User: The target is a sigma24-family RNA polymerase sigma subunit from Desulfallaceae: MPEKSSLVNDLDQLIIQVYTAGFYLTGHREKAEQLSALVFDKFSLPGFKTNKNLVWLLFCHVFRQYCEEQEEIGMNTTCSESHFLSGVELIQRALLELPPRERVAVILKYKVGLDCGEIAGCMDCSTNHVLGLLAAGKDKLRSKLSL

The starting design is a 65-residue minibinder: MDDLEEYFNFVQGERDREQAQYVLSRFKEMEELEKQGKLEEEKTKSQVRFYRAYRKVRKKYLGEN

Co-folded model of the target and the binder:
Amino acid sequence: MPEKSSLVNDLDQLIIQVYTAGFYLTGHREKAEQLSALVFDKFSLPGFKTNKNLVWLLFCHVFRQYCEEQEEIGMNTTCSESHFLSGVELIQRALLELPPRERVAVILKYKVGLDCGEIAGCMDCSTNHVLGLLAAGKDKLRSKLSL
Amino acid sequence: MDDLEEYFNFVQGERDREQAQYVLSRFKEMEELEKQGKLEEEKTKSQVRFYRAYRKVRKKYLGEN
Repeated sequence: MPEKSSLVNDLDQLIIQVYTAGFYLTGHREKAEQLSALVFDKFSLPGFKTNKNLVWLLFCHVFRQYCEEQEEIGMNTTCSESHFLSGVELIQRALLELPPRERVAVILKYKVGLDCGEIAGCMDCSTNHVLGLLAAGKDKLRSKLSL
Repeated sequence: MDDLEEYFNFVQGERDREQAQYVLSRFKEMEELEKQGKLEEEKTKSQVRFYRAYRKVRKKYLGEN
């Protein structure tokens, strides 16, 4: 039988992961909050079963709509420029410079911990396509971070 | 695992903690404002929506009000 504090920690961890993925994808706390709220609203509906992969499927859907909205408006998604960036800020900038689908694949793989099959399901594409997105995203990150 | 994965995971650990602290402190702040009846006075509509969605999830899965 799980303890109450253990159940609270598991839920809070998932909530934090959704918010954090949104932050890494957008670079803005307010936008991460907006994306998270949309996901949480669906996750809270009666009949929605607890399923980590379904949460990330919803997240990918929400983020795709966000990206289409940004393209329609023509708004940039780049964080404010800094003359002097820390290692954390360099990674955040490098992530934001990735094409959105590469960015999502990288975040789902390395921050959420999904395998390529799970990512393929969330992004509604083939596992081979996910591998291509990951390879391309990683190559770009390596170049931008001088690794 | 290559150098990029190792670097990314190391730096992301600090970032994960930073975002966790931000989110948890934000939820605690908004919970207190709600108890005082000041939530919508002090926070934007987007922030209130974020908090209320969070509370709905907790109610569904933990039985909290």

How does it sit?

Advisor: The binder's first helix runs from target Leu141 and Ile91 across Tyr24 and Tyr19 to Ile16. Its third helix lies against target Phe40, Phe43 and Leu11. Every structure and change in binding here is a computer prediction, with nothing measured.

User: Take the binder swap p.Phe8Tyr. The phenylalanine nestles among target Ile91, Leu95, Val106, Tyr110 and Lys111.

Advisor: The prediction is essentially unchanged, so the starting design remains the parent sequence, the best so far. Tyrosine keeps only Ile91, and the contacts don't explain why that costs so little.

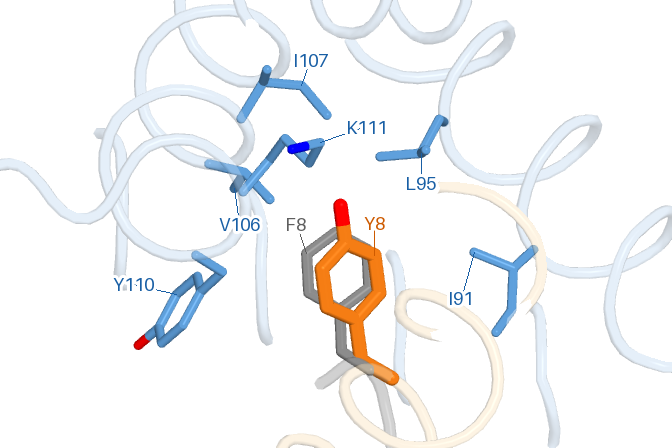
p.Phe8Tyr near target Ile91 and Tyr110, with the old side chain gray, the new one orange and target residues blue. Here and below, any dashes link polar atoms that lie close in one sampled model; the text counts only contacts that most of the models share.

User: What about p.Leu4Lys, p.Gln19Ser and p.Arg49Met? Leu4 meets target Lys138, Leu141, Arg142 and Leu147; Gln19 meets target Tyr19, Thr20 and Phe23; Arg49 grazes target Ala37.

Advisor: This mutant is predicted to bind about as well, and the parent sequence stays. Lysine and serine lose some packing but hydrogen-bond to the target's Leu147 backbone and Thr20, respectively, perhaps compensating. Methionine rests against Ala37.

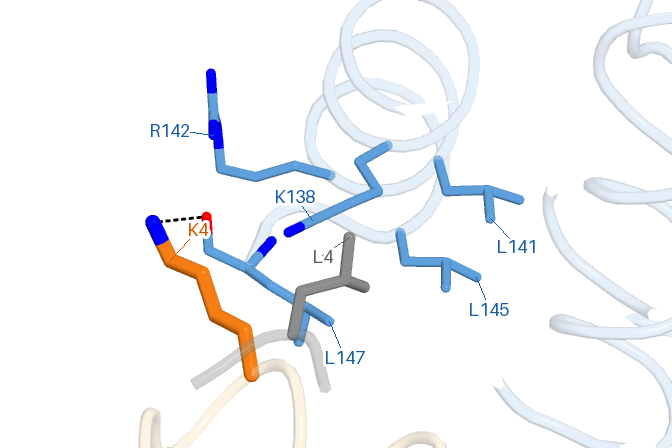
p.Leu4Lys beside target Leu141, Arg142 and Leu147.

User: And p.Arg15Leu, p.Ser46Gly and p.Ala53Trp? Arg15 lies against target Phe23, Tyr24 and Val88 and hydrogen-bonds to Gln92. Ser46 brushes target Glu30 and Gln34, while Ala53 faces target Ala37 and Phe40.

Advisor: The mutant is far less likely to bind, by the model, which cannot place it reliably. Tryptophan may overcrowd alanine's space, and glycine may loosen the helix, but neither can be singled out.

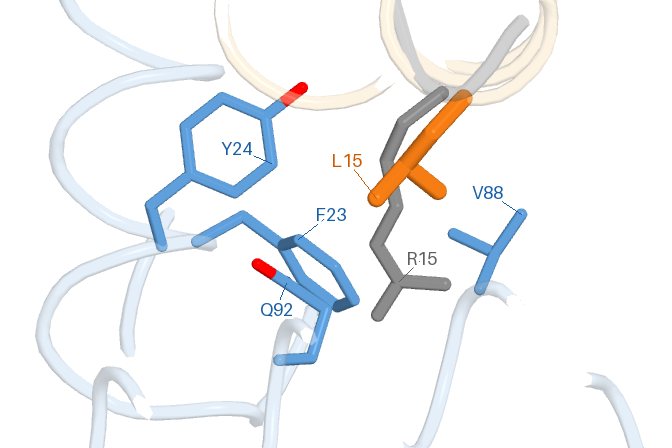
p.Arg15Leu with target Phe23, Tyr24, Val88 and Gln92.

User: Next are p.Tyr7Gln, p.Gln12Phe and p.Ala20Ser. Tyr7 touches target Ile91, Leu145 and Leu147; Gln12, target Tyr24 and Lys111; Ala20, target Ile16.

Advisor: They come out level in the prediction and are not kept. Glutamine retains only Ile91, while phenylalanine adds target Leu95, Ile107 and Tyr110, so loss and gain may cancel. Serine still meets Ile16.

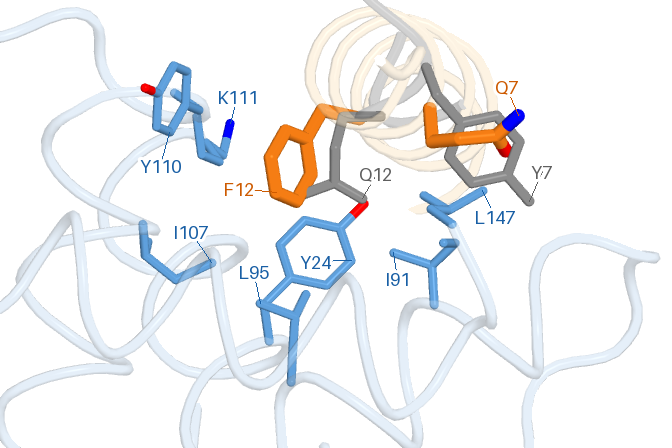
p.Gln12Phe and p.Tyr7Gln among target Tyr24, Ile91, Leu95 and Tyr110.

User: How does p.Arg58Val fare? The arginine forms a salt bridge with target Asp12.

Advisor: It is expected to hurt. Valine finds no lasting partner, the binder shifts, and its Asp16 loses a hydrogen bond to target Tyr24. The long, positive side chain probably helps hold the binder in position.

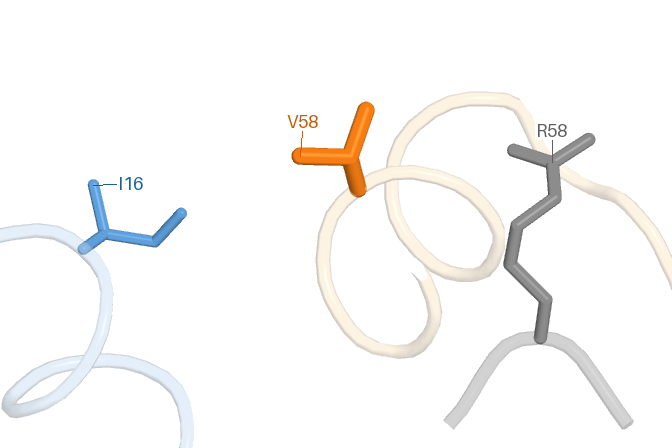
p.Arg58Val with target Ile16, the old binder overlaid on the new pose.

User: And p.Gln19Leu? That glutamine lies against target Tyr19, Thr20 and Phe23.

Advisor: This mutant is predicted to bind better and becomes the parent sequence. Leucine keeps those neighbors and reaches target Tyr24. A nonpolar side chain likely suits this aromatic patch because, unlike an amide, it gives up no hydrogen bonds to water on burial.

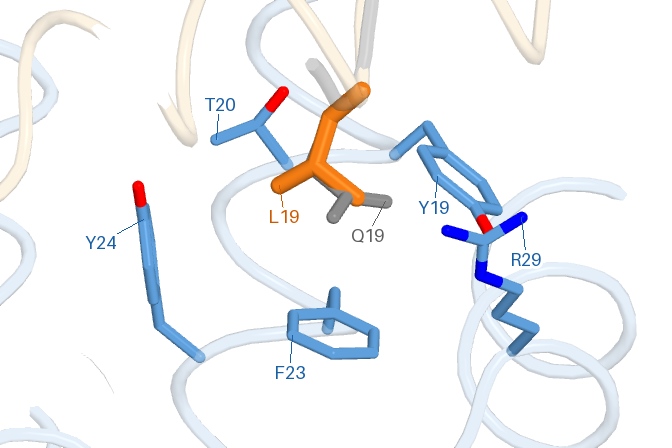
p.Gln19Leu with target Tyr19, Thr20, Phe23 and Tyr24.

User: Consider p.Leu4His, p.Glu18Leu and p.Tyr22His. Leu4 meets target Lys138, Leu141 and Arg142. Glu18 pairs with target Arg29, and Tyr22 touches target Tyr19 and Arg29 and hydrogen-bonds to Glu33.

Advisor: Together they come out behind in the prediction. Binder His4 keeps only Arg142, Leu18 loses the salt bridge, and His22 merely skims Arg29. Lost packing and lost polar bonds could both contribute.

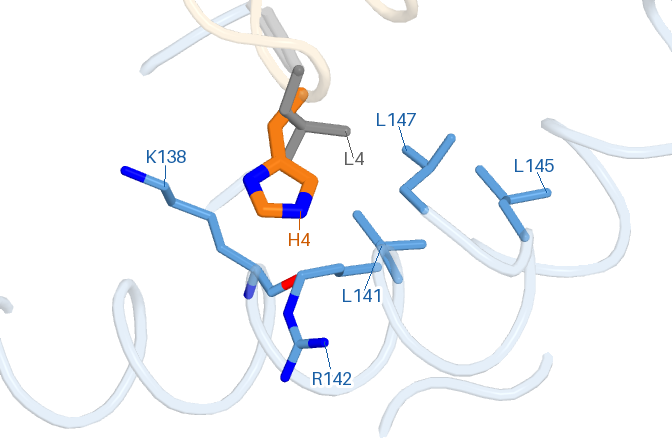
p.Leu4His near target Lys138, Leu141 and Arg142.

User: What does p.Arg15Phe do? The arginine currently rests against target Tyr24 and Val88.

Advisor: It makes little predicted difference and is set aside. The ring adds target Phe23, Glu81 and Phe84, but binder Glu18 loses its salt bridge to target Arg29, possibly offsetting the gain.

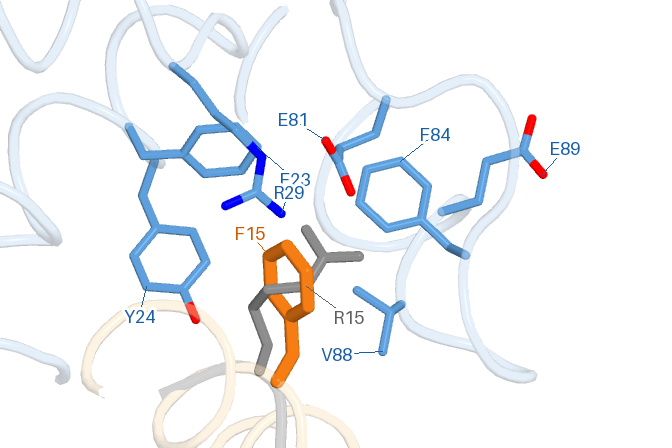
p.Arg15Phe among target Phe23, Tyr24, Phe84 and Val88.

User: How about p.Leu24Ala, p.Phe27Tyr and p.Leu62Ala? Leu24 covers target Ile16; Phe27, target Ile15; Leu62, target Leu7, Val8 and Leu11.

Advisor: The model makes this mutant less likely to bind. Binder Ala24 and Tyr27 have no consistent contacts, and Ala62 only brushes target Lys4 and Val8. The combination probably uncovers the hydrophobic face of the target's first helix.

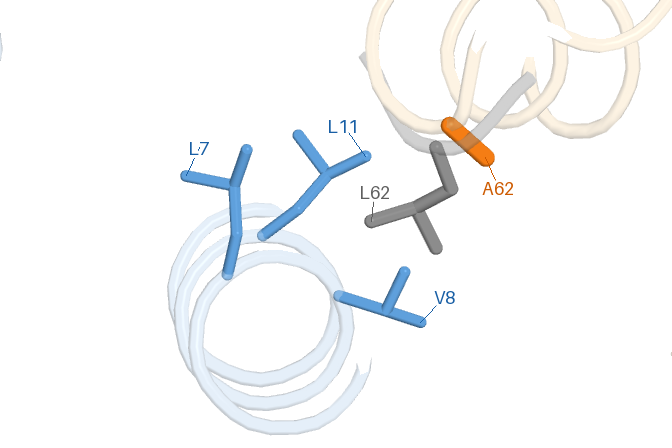
p.Leu62Ala beside target Leu7, Val8 and Leu11.

User: And p.Arg15Lys, again replacing the arginine against target Tyr24 and Val88?

Advisor: Predicted binding holds steady, so the parent sequence stands. Lysine keeps both and adds target Phe23, but brings its charge near target Arg29. Its carbon chain may simply stand in for arginine's.

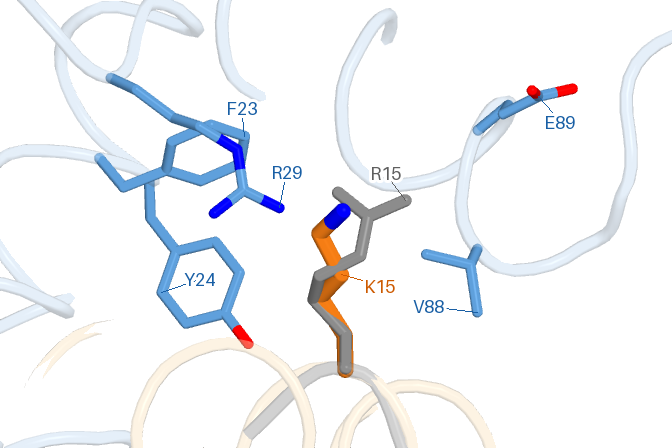
p.Arg15Lys near target Phe23, Tyr24, Arg29 and Val88.

User: Take p.Phe50Leu, p.Val57Gly and p.Leu62Val. Phe50 touches target Tyr19, Glu33, Ser36 and Phe40; Val57, target Leu11, Phe40, Phe43 and Ser44; Leu62, target Leu7, Val8 and Leu11.

Advisor: These are expected to hurt badly. Binder Leu50 reaches only target Ser36 and Ala37, Gly57 hardly meets Leu11, and Val62 loses steady contact. Binder Lys60 also loses hydrogen bonds to the target backbone. Shrinking these side chains together likely loosens the third helix's grip.

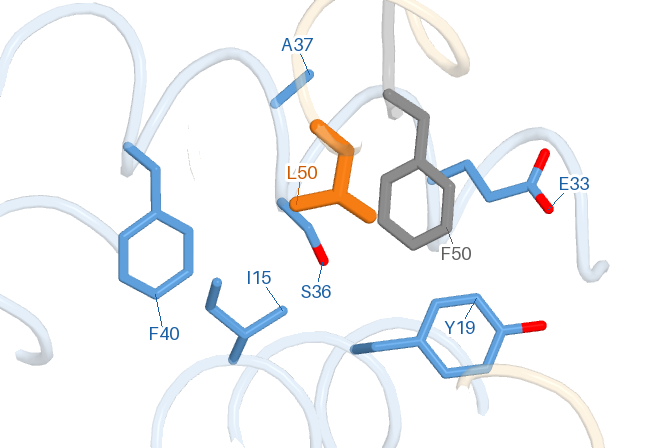
p.Phe50Leu with target Tyr19, Ser36, Ala37 and Phe40.

User: What about p.Tyr61Phe? The tyrosine touches target Leu11, Phe43 and Thr50, and hydrogen-bonds to the Phe43 backbone.

Advisor: It is expected neither to help nor to hurt, and is not adopted. The ring keeps its neighbors without the hydrogen bond, suggesting that the hydroxyl is dispensable.

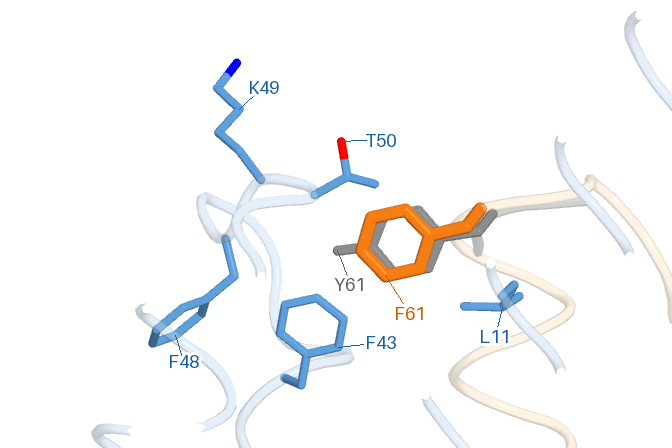
p.Tyr61Phe beside target Leu11, Phe43 and Thr50.

User: Now p.Arg15Phe with p.Glu42Ser and p.Arg49Ala. Arg15 meets target Tyr24 and Val88, Glu42 has no regular partner, and Arg49 touches target Ala37 and forms a salt bridge with Asp41.

Advisor: This mutant comes out ahead in the prediction and is the new parent sequence. Phenylalanine adds target Phe23 and Phe84, serine stays off the interface, and alanine just grazes Ala37. Binder Gln12 and Ser46 gain hydrogen bonds to target Lys111 and Glu33. Since p.Arg15Phe alone was neutral, the benefit seems to need one or both of the other swaps, though the contacts don't show why.

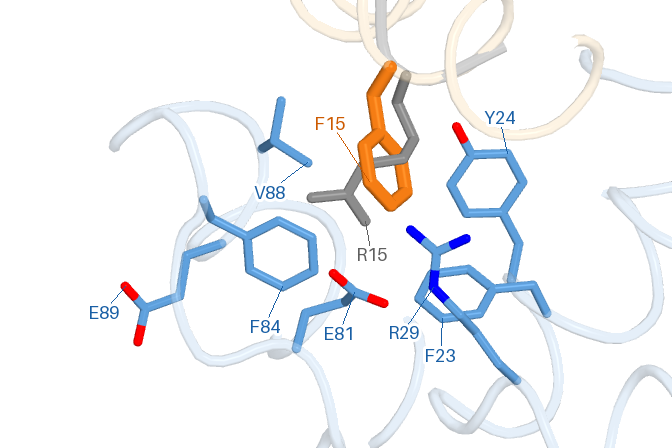
p.Arg15Phe with target Phe23, Tyr24, Phe84 and Val88.

User: And p.Leu4Met? The leucine now sits against target Lys138 and Leu141.

Advisor: The prediction hardly moves, so leucine stays. Methionine keeps Leu141 and trades Lys138 for target Arg142 and Leu147, apparently an equivalent nonpolar fit.

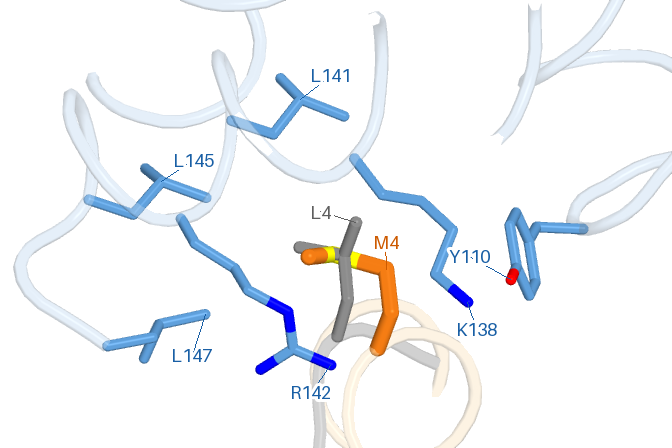
p.Leu4Met among target Lys138, Leu141, Arg142 and Leu147.

User: Consider p.Phe15Val, p.Leu19Tyr and p.Phe50Trp. Phe15 touches target Phe23, Tyr24, Phe84 and Val88; Leu19, target Tyr19, Thr20 and Phe23; Phe50, target Ile15, Tyr19, Glu33, Ser36 and Ala37.

Advisor: The mutant is predicted to bind worse. Valine misses Phe23 and Phe84, the new tyrosine keeps leucine's neighbors, and tryptophan loses Ile15. Poorer hydrophobic fit is plausible, but no single swap can be blamed.

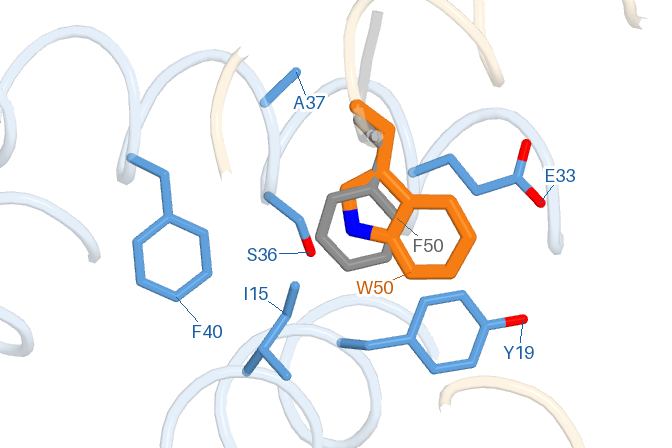
p.Phe50Trp near target Ile15, Tyr19, Glu33 and Ser36.

User: What of p.Leu19Lys, replacing the leucine against target Tyr19, Thr20 and Phe23?

Advisor: It falls behind in the prediction. Lysine keeps both rings but loses Thr20, and binder Glu18 loses its salt bridge to target Arg29. A positive charge probably suits this aromatic patch poorly with Arg29 nearby.

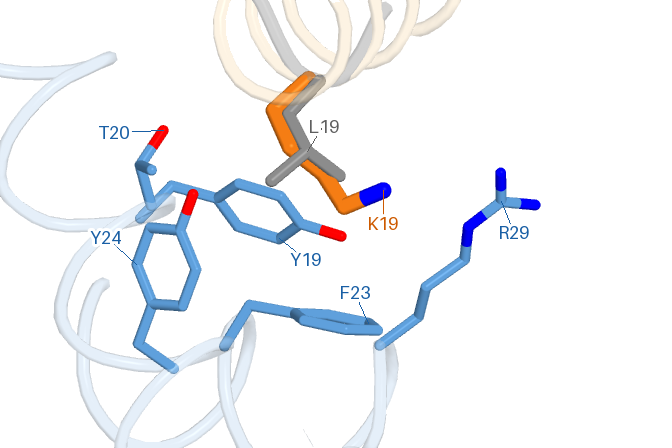
p.Leu19Lys with target Tyr19, Thr20, Phe23 and Arg29.

User: Next are p.Glu5Asp, p.Tyr7Val and p.Leu24Lys. Glu5 touches target Tyr110; Tyr7, target Ile91, Leu145 and Leu147; Leu24, target Asp12 and Ile16.

Advisor: The mutant is about as likely to bind, by the model, leaving the parent sequence in place. Aspartate keeps Tyr110, valine only Ile91, and lysine Ile16. Tyrosine's reach to the target's terminal leucines again looks expendable.

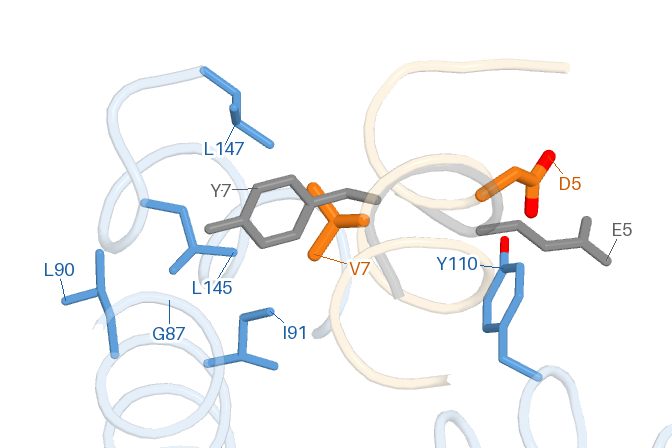
p.Tyr7Val and p.Glu5Asp near target Ile91, Tyr110, Leu145 and Leu147.

User: How about p.Asp2Thr, p.Tyr7Met and p.Phe50Tyr? Asp2 forms salt bridges with target Lys138 and Arg142. Tyr7 meets target Ile91, Leu145 and Leu147; Phe50, target Ile15, Tyr19, Glu33, Ser36 and Ala37.

Advisor: Predicted binding is much worse. Threonine loses the salt bridges, methionine keeps only Ile91, and the new tyrosine loses Ile15. Other mutants tolerated changes at binder position 7, so the missing charge or added hydroxyl is more suspect, though neither is isolated.

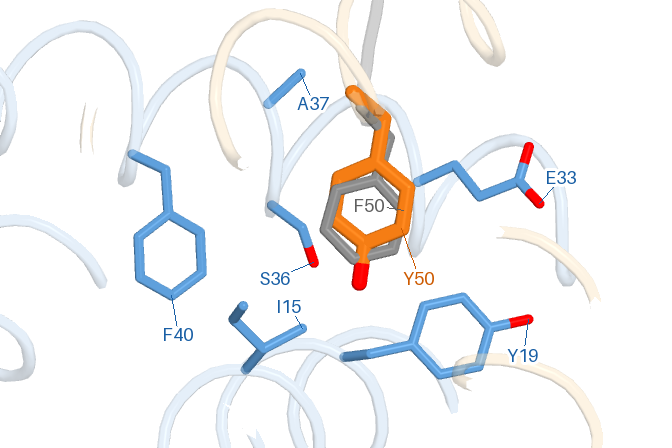
p.Phe50Tyr with target Ile15, Tyr19, Glu33 and Ser36.

User: And p.Ala20Val, p.Leu24Val and p.Ser46Leu? Ala20 touches target Ile16, Leu24 touches target Asp12 and Ile16, and Ser46 hydrogen-bonds to target Glu33.

Advisor: They come out far behind in the prediction. Binder Val20 keeps Ile16, Val24 loses its hold, and Leu46 trades the hydrogen bond for contact with target Gln34. Those losses may combine with valine's poor helix propensity.

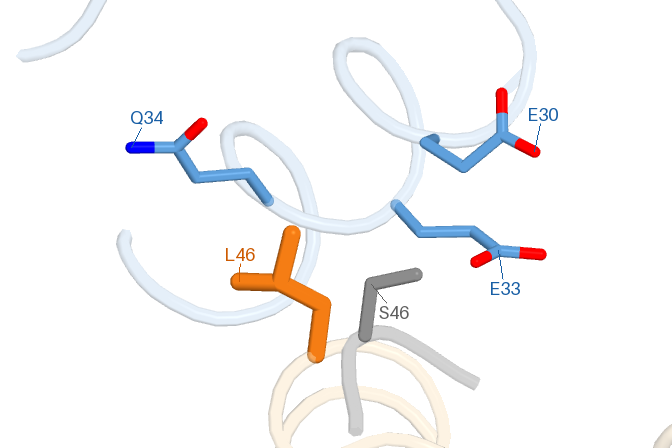
p.Ser46Leu beside target Glu30, Glu33 and Gln34.

User: Which design is best overall?

Advisor: The one carrying p.Arg15Phe, p.Gln19Leu, p.Glu42Ser and p.Arg49Ala: MDDLEEYFNFVQGEFDRELAQYVLSRFKEMEELEKQGKLEESKTKSQVAFYRAYRKVRKKYLGEN

It is predicted to bind far better than the starting design, with a confidently modelled interface.

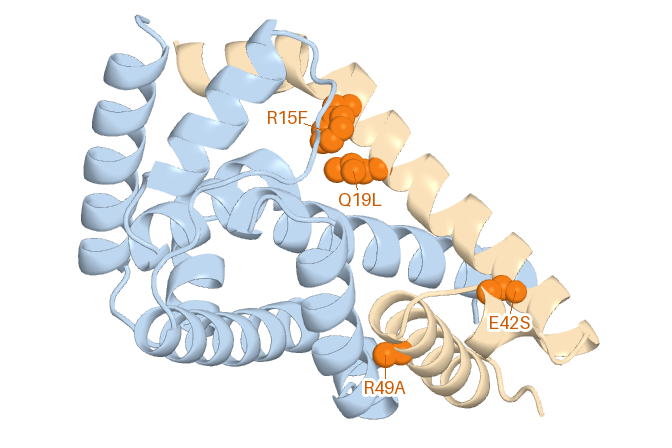
The final complex, target pale blue and binder pale orange, with side chains that differ from the start as orange spheres.

User: So what does this target want from a binder?

Advisor: The predictions favor hydrophobic coverage by both contacting helices, edged with polar bonds. The clearest preference is binder Leu19 against target Tyr19, Thr20 and Phe23, where leucine beats glutamine and lysine. Binder Arg58 is also favored over valine. Phe15 fits the neighboring aromatic patch, but gains only alongside Ser42 and Ala49.

Evidence from combined swaps is less certain. It favors keeping binder Phe50 near target Tyr19, Val57 and Leu62 over the patch around target Leu11, and a long side chain at position 24 against target Ile16. It also supports small residues at binder positions 20 and 53, Ser46 and Tyr22 toward target Glu33, and the acidic Asp2 and Glu18 opposite the target's positive charges.

Binder positions 4 and 7 tolerate some variety, and either phenylalanine or tyrosine serves at 8 and 61. The predictions argue against lysine at 19, stripping several hydrophobic contacts at once, and the combinations that replace Phe50 or put glycine in the third helix.